# Mutating a nanobody against a Bacillota transposase

The surface this nanobody covers on its target, a transposase from Bacillota, is mostly helical, with aromatic and aliphatic side chains interspersed among glutamines and arginines.

Target sequence, possibly a single domain of the protein: MLGVTQMDEKKVLKPIDEMLADPWQVDIQELFEAFVHEPDEIKQNLYNSLYTYILQKRQEDIINRPCFVI

Starting nanobody: QVQLVESGGGLVQAGGSLRLSCGASGTDSLIERMGWYRQASGKQRELVASILGFTNKDYADSVKGRFTISRDNAKNTVYLQMNSLKPEDTAVYYCKAENLRPSGALAYWGQGTQVTVSS

Co-folded model of the target and the binder:
Amino acid sequence: MLGVTQMDEKKVLKPIDEMLADPWQVDIQELFEAFVHEPDEIKQNLYNSLYTYILQKRQEDIINRPCFVI
Amino acid sequence: QVQLVESGGGLVQAGGSLRLSCGASGTDSLIERMGWYRQASGKQRELVASILGFTNKDYADSVKGRFTISRDNAKNTVYLQMNSLKPEDTAVYYCKAENLRPSGALAYWGQGTQVTVSS
Repeated sequence: MLGVTQMDEKKVLKPIDEMLADPWQVDIQELFEAFVHEPDEIKQNLYNSLYTYILQKRQEDIINRPCFVI
Repeated sequence: QVQLVESGGGLVQAGGSLRLSCGASGTDSLIERMGWYRQASGKQRELVASILGFTNKDYADSVKGRFTISRDNAKNTVYLQMNSLKPEDTAVYYCKAENLRPSGALAYWGQGTQVTVSS
């Protein structure tokens, strides 16, 4: 009796909010490499925007720390 | 270990232009923020311009409209185009590179290049 394997209904898409929830978890070197090697200008601009967002969130995190706690 | 090398300084008459360059070596990784600081004789080092990533730019008020910071998309090289130079722009110009870490920013400095603007 042959089993019938159902198609995996998992979507390949990852939630954008999960990827961006912690800017320190994102591999910015990988984003940089994707940006500089992307031949499609529209897609390249999307990568640049994401890269810029992550760096700005990292900077925001550093700036908002108490400078004189210790 | 990141090493920064500045070039493009020199002597120029007031109203003239110079273009400074700073290349980073000793790393294949992206440097996340690059910028230019200057120090005139007897003064504190001050920010001139910085760029976070490739598009987020910040300028000192004294240079807005005259100086432009930029960087190459694929390289750890930053440029400062200095137009309409004034004698008060005379200083040693230092390149700075920063990588952002959870513990704060890790900074590297160049040795500086002299810019002298004569009247």

Numbering runs sequentially along each chain rather than by an antibody scheme. All mutations are in the binder, and each variant is made from and compared with the current lead, the best design so far. Every verdict on binding comes from assessing a predicted interface, so structures and outcomes alike are computed, not measured.

## 1. R101Y

What does R101Y in the binder's CDR3 loop do?

Predicted binding stays about the same. Arginine and tyrosine both merely graze target W24, I62 and R65, so the lost charge probably contributes little. The starting design remains the current lead.

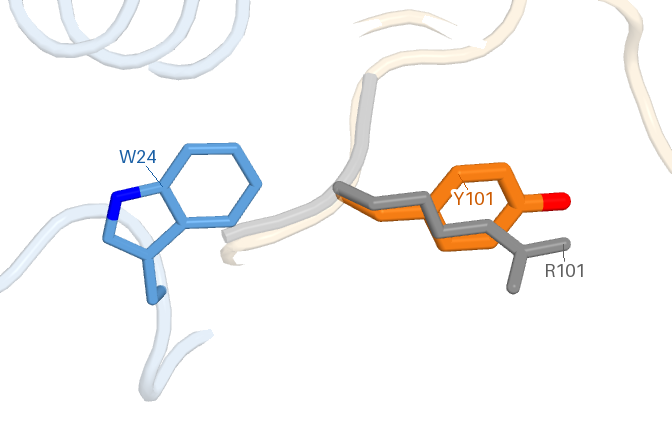
R101Y near target W24, with the old side chain gray, the new one orange and the target's residues blue. Throughout, dashed lines are the polar contacts of just the one model drawn; the text follows the consensus of the predictions, so the two can differ.

## 2. L100Q/P102V/S103R

How does CDR3 respond to L100Q/P102V/S103R?

The variant is predicted to bind worse and is dropped. In the current lead, binder L100 rests against target W24, R58, Q59 and I62. Binder P102 also meets that tryptophan, and its backbone hydrogen-bonds to target R65, which binder S103 only brushes. The variant cannot be placed reliably, so lost nonpolar packing is only a possible cause.

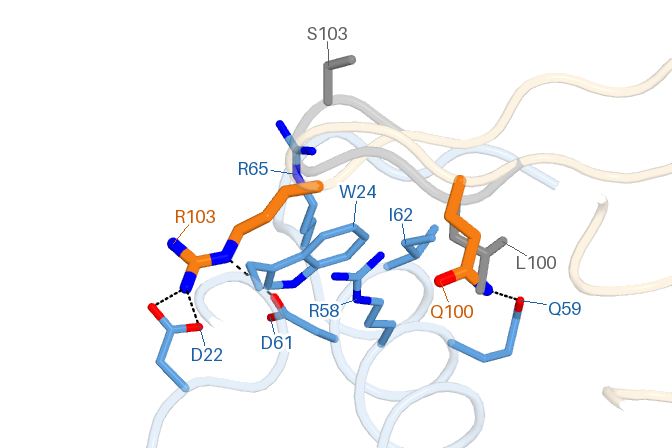
L100Q and S103R among target D22, W24, R58, Q59, D61, I62 and R65.

## 3. S29T

Does S29T, which adds a methyl group in CDR1, matter?

Expected affinity is essentially unchanged, and the current lead stays. Like serine, threonine hardly reaches target Q29.

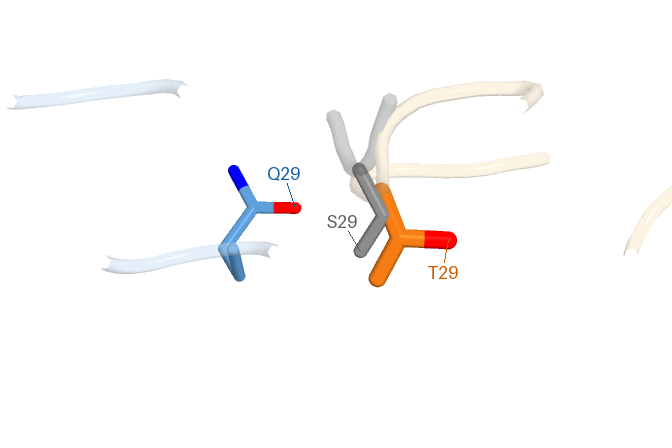
S29T beside target Q29.

## 4. L100I

What happens when L100I swaps leucine for its isomer?

The mutation is predicted to weaken binding and is not kept. Leucine fits against target W24, R58, Q59 and I62, whereas isoleucine leaves the binding geometry uncertain. Since the two are similarly hydrophobic, branching next to the backbone may be the difficulty.

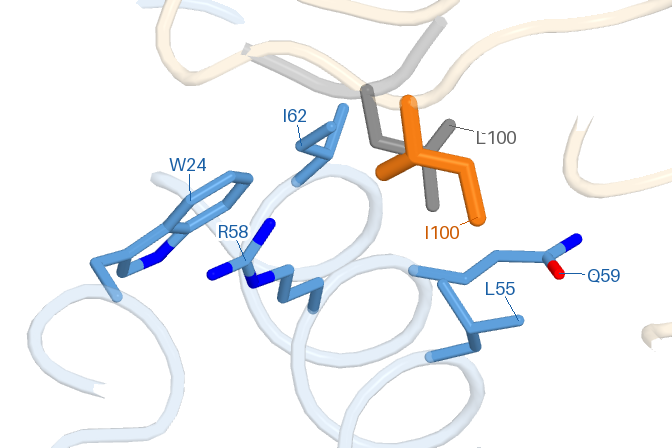
L100I with target W24, L55, R58, Q59 and I62.

## 5. R33E

What follows from reversing a CDR1 charge with R33E?

Modelled binding is much the same, and arginine stays. Either side chain hydrogen-bonds to target Q59, whose neutral amide can both donate and accept. Elsewhere, binder N56 gains contact with target T52, while binder N73 leaves target F35.

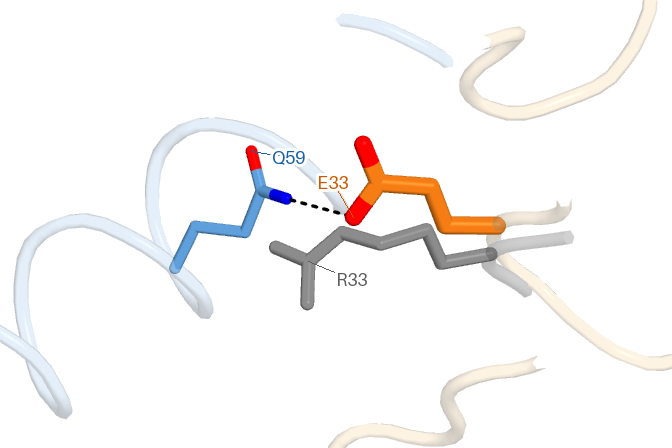
R33E beside target Q59.

## 6. S29H/L100I

How does the pair S29H/L100I fare?

It is expected to reduce affinity and is set aside. Binder S29 scarcely meets target Q29, while binder L100 sits in the patch around target W24. The new contacts are unresolved, but the earlier result for L100I alone could account for the loss.

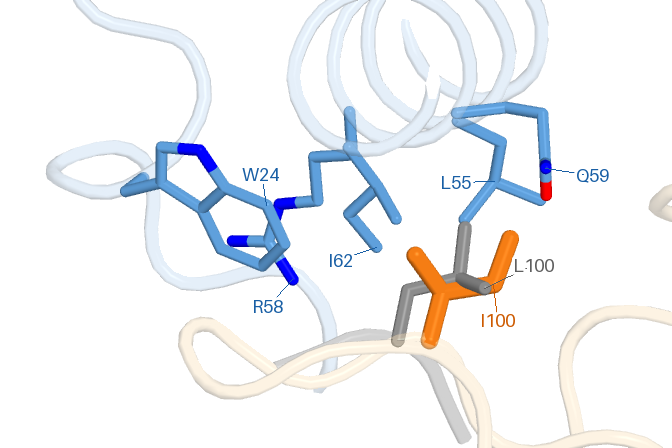
L100I in this variant, with target W24, L55, R58, Q59 and I62.

## 7. L52I

What is the effect of L52I in CDR2?

Binding is predicted to weaken, so leucine stays. It lies against target L55, Q56 and Q59, and no dependable arrangement emerges with isoleucine. This stretch of helix may select for shape as well as nonpolar character.

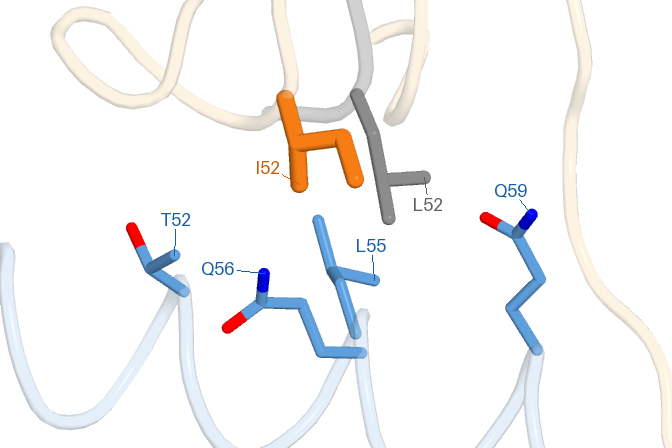
L52I with target T52, L55, Q56 and Q59.

## 8. D28N/P102S/S103A

Where does D28N/P102S/S103A leave the design?

It is predicted to bind worse and is discarded. Binder D28 and S103 only skim target Q29 and R65, respectively, whereas binder P102 presses on target W24 and hydrogen-bonds to that arginine through its backbone. Losing the rigid proline ring is a plausible cause, though it is not tested alone and the variant's placement is uncertain.

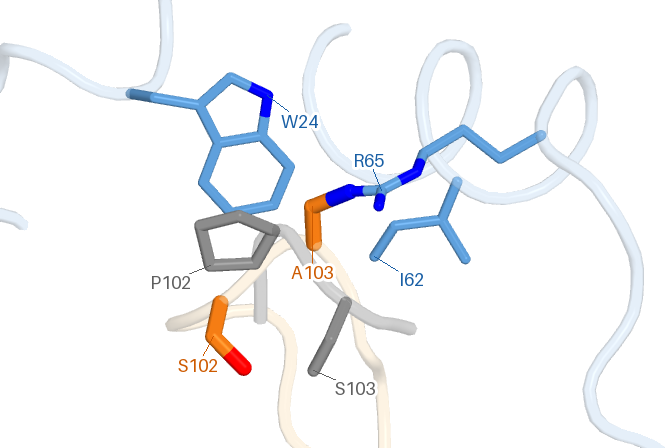
P102S and S103A near target W24, I62 and R65.

## 9. L30F/E32Y/S103R

What do the larger side chains of L30F/E32Y/S103R do?

Together they are expected to reduce affinity, and none is kept. Binder L30 nestles against target F32 and Y51, with a backbone hydrogen bond to target Q29. Binder E32 meets target I28 and L55, while binder S103 is peripheral. Two new rings might crowd CDR1, but there is no trustworthy model of the complex to confirm it.

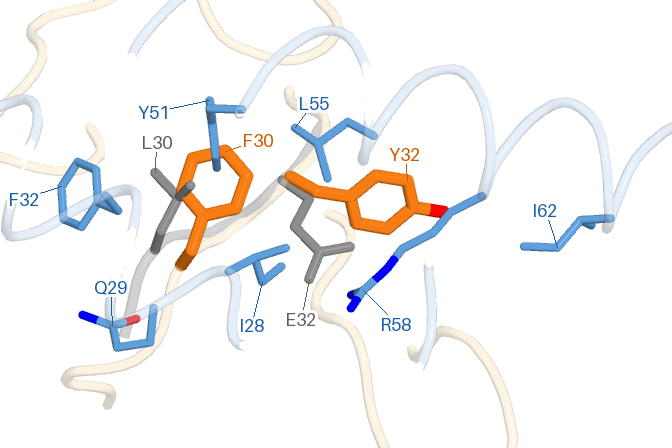
L30F and E32Y laid onto the current lead's pose, with target I28, Q29, F32, Y51, L55, R58 and I62.

## 10. L52K

How does L52K affect binding?

The lysine variant is predicted to bind worse, leaving the current lead in place. Its own contacts cannot be established, but a charged, flexible chain probably substitutes poorly for leucine against target L55, Q56 and Q59.

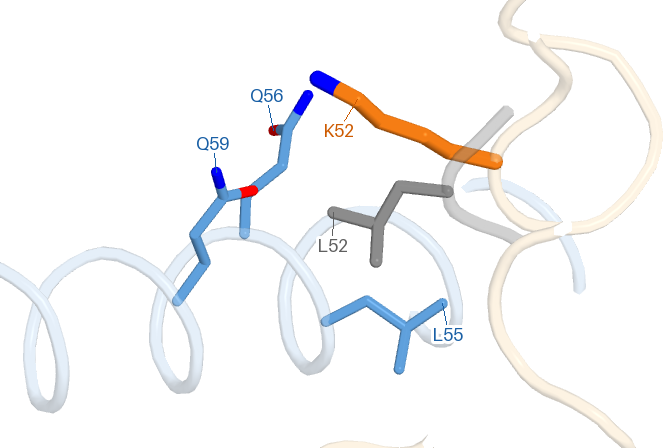
L52K with target L55, Q56 and Q59.

## 11. S29Y/L100F

What comes of introducing two aromatic rings with S29Y/L100F?

The pair is predicted to strengthen binding, and this variant becomes the current lead. Binder Y29 leans on target Q29, which serine hardly reaches. Binder F100 retains leucine's partners, target W24, R58, Q59 and I62, and its broad ring may cover them more fully. Binder A74 gains target F32, while binder F54 and N73 lose target F35. This variant alone cannot divide the credit.

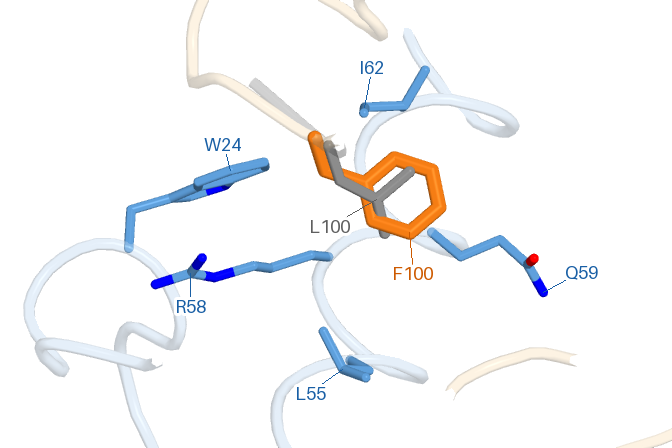
L100F with target W24, L55, R58, Q59 and I62.

## 12. N56Y/F100S

What if N56Y/F100S adds a ring to CDR2 and removes one from CDR3?

This is expected to reduce affinity and is not adopted. Binder N56 is only lightly in touch with target Q56, whereas binder F100 covers the patch around target W24. Serine seems too small and polar to replace that ring, although the mutations are not separated and the new pose is doubtful.

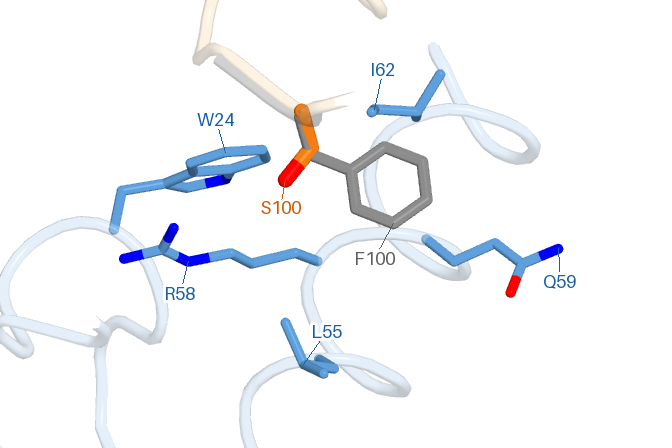
F100S with target W24, L55, R58, Q59 and I62.

## 13. Y29N

Does Y29N make a difference?

Predicted affinity holds about level, and tyrosine stays. Asparagine makes only glancing contact with target Q29, and binder A74 loses target F32. Both packing contacts appear dispensable, which points to L100F as the likelier source of the gain in variant 11.

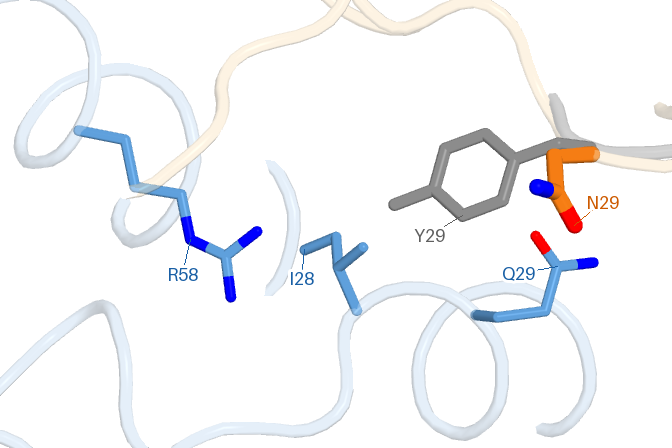
Y29N near target I28, Q29 and R58.

## 14. F100V

How does F100V compare with the current lead?

It is predicted to bind worse, so phenylalanine is retained. Valine still meets target W24, R58 and I62 but misses target Q59, which also loses its hydrogen bond from binder R33. Binder F54 and N73 regain target F35 as binder A74 leaves target F32. Valine is probably too short to span the patch.

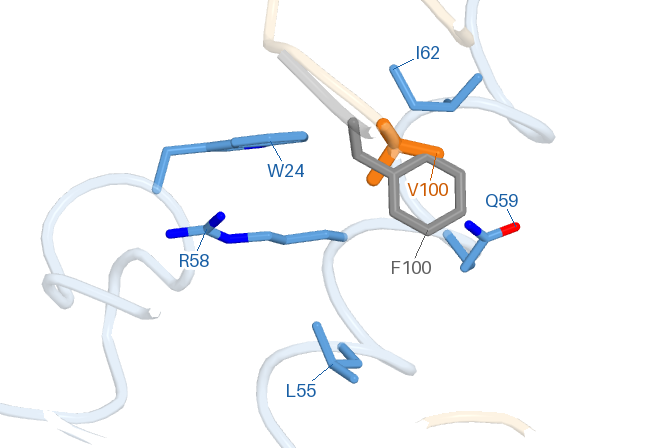
F100V with target W24, L55, R58, Q59 and I62.

## 15. L30V

What does shortening a CDR1 side chain with L30V do?

It is expected to enhance affinity and joins the current lead. Valine preserves both the backbone hydrogen bond to target Q29 and the packing against target F32. Binder F54 and N73 recover target F35, while binder A74 loses target F32, so the smaller residue may let neighboring loops settle differently.

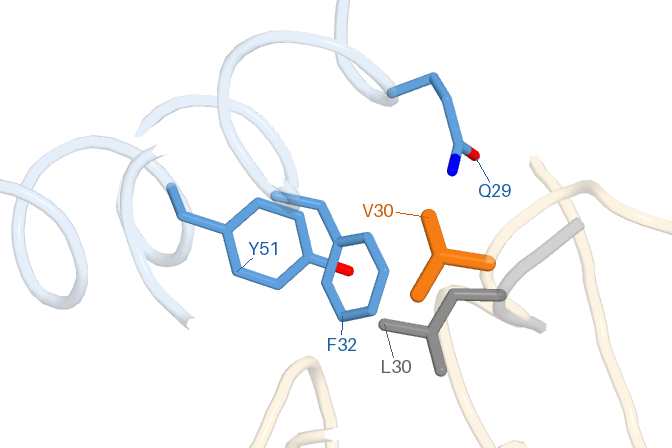
L30V with target Q29, F32 and Y51.

## 16. E32D/F54M/N56L

What is the combined effect of E32D/F54M/N56L?

The variant is predicted to bind better and takes over as the current lead. Binder D32 keeps target L55 but lacks the salt bridge that glutamate makes to target R58 in the preceding lead. Binder M54 holds target F32 and F35 while giving up target Y51. Binder L56 now packs against target T52 and Q56, which asparagine only grazes.

Binder N73 also shifts from target F35 to V36, and binder F100 adds target L55. The new packing may outweigh the losses, but no single mutation can be credited.

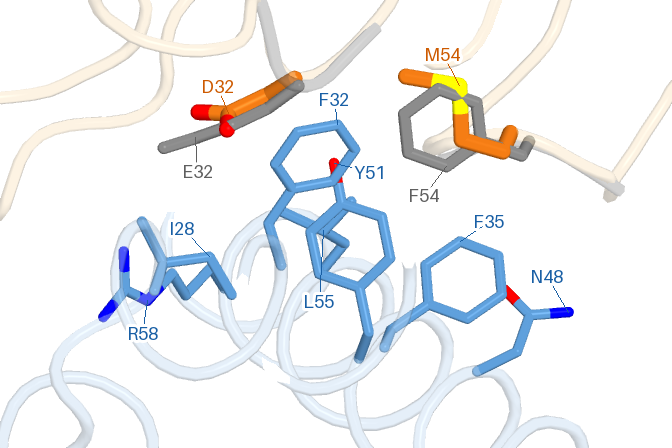
F54M and E32D with target I28, F32, F35, N48, Y51, L55 and R58.

## 17. L56I/F100P

How does L56I/F100P turn out?

It is predicted to weaken binding greatly and is rejected. Binder I56 keeps target T52 and Q56, but proline trades phenylalanine's broad coverage for faint contact with target W24 and I62, making it the likelier cause. Binder P102 gains packing against target R65, yet binder M54 loses target F32, binder N73 loses target V36, and binder T55 loses a hydrogen bond to target N48.

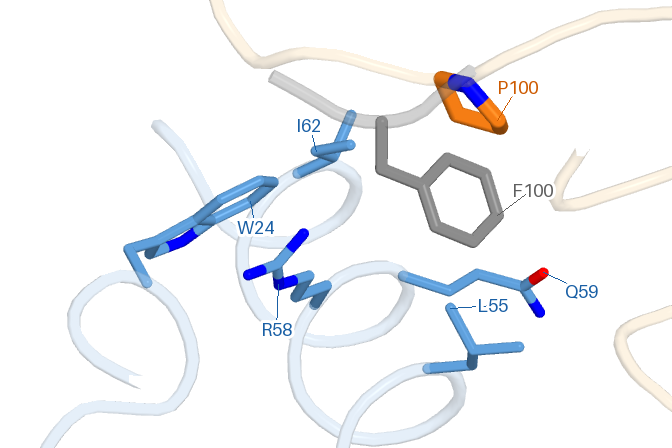
F100P with target W24, L55, R58, Q59 and I62.

## 18. D32R/R33E

What happens when D32R/R33E reverses two adjacent charges?

The swap is expected to reduce affinity sharply and is not carried forward. In the current lead, binder D32 touches target L55 and binder R33 hydrogen-bonds to target Q59, while the variant has no clear binding mode. R33E alone makes little difference in the starting design, so suspicion falls on the new arginine, which might crowd the site or repel target R58.

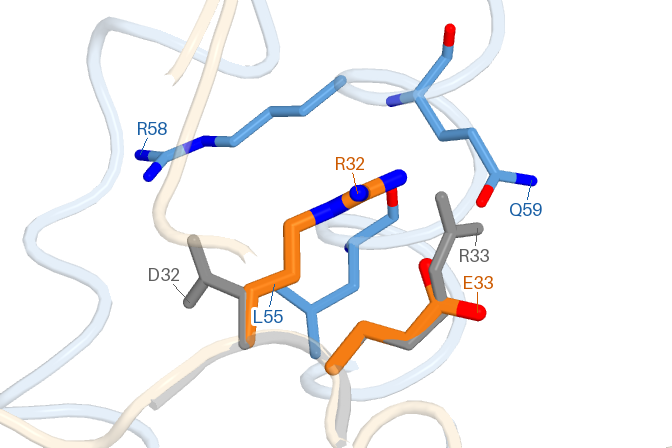
D32R and R33E laid onto the current lead's pose, with target L55, R58 and Q59.

## 19. L52P/S103L

What results from L52P/S103L?

The variant is predicted to bind far worse, and the current lead stands. Binder L52 rests on target L55 and Q56, and the backbone of binder S103 hydrogen-bonds to target R65. Proline could remove packing and distort CDR2, but the variant's contacts are uncertain and S103L may contribute.

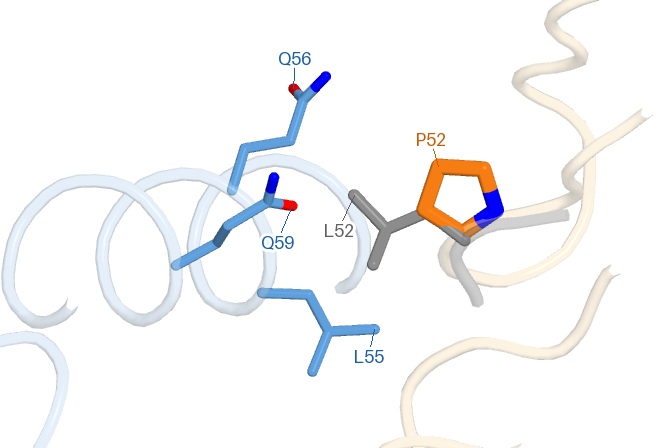
L52P with target L55, Q56 and Q59.

## The final design and what the target wants

The best design is variant 16, which carries S29Y/L30V/E32D/F54M/N56L/L100F and is predicted to bind far better than the start, with a confidently modelled interface.

Final sequence: QVQLVESGGGLVQAGGSLRLSCGASGTDYVIDRMGWYRQASGKQRELVASILGMTLKDYADSVKGRFTISRDNAKNTVYLQMNSLKPEDTAVYYCKAENFRPSGALAYWGQGTQVTVSS

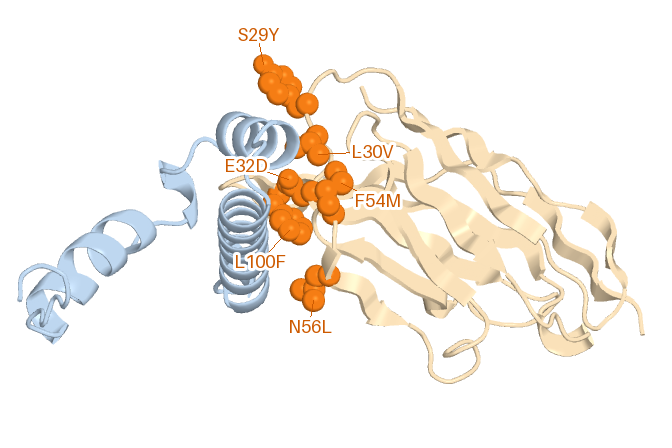
The final complex, with the target pale blue, the binder pale orange and side chains that differ from the start as orange spheres.

In the binder's CDR3, the predictions favor a broad aromatic side chain at position 100, where phenylalanine spans target W24, L55, R58, Q59 and I62. Binder P102 adds contact with the tryptophan, and the backbones of binder residues 102 and 103 hydrogen-bond to target R65.

In CDR2 they favor nonpolar packing: binder L52 against target L55 and Q56, along with binder M54 and L56, which are supported only as a group with D32. Binder T55 adds a hydrogen bond to target N48. In CDR1 they favor a compact valine at position 30 against target F32. Binder position 33 can hydrogen-bond to target Q59 with either charge, and binder position 29 tolerates several side chains.

The predictions argue against short or β-branched residues at binder position 100 and isoleucine or lysine at 52. On the evidence of combined mutations only, they also disfavor polar residues at 100, proline at 52 or 100, replacing the proline at 102, aromatic rings at 30 and 32, and arginine at 32.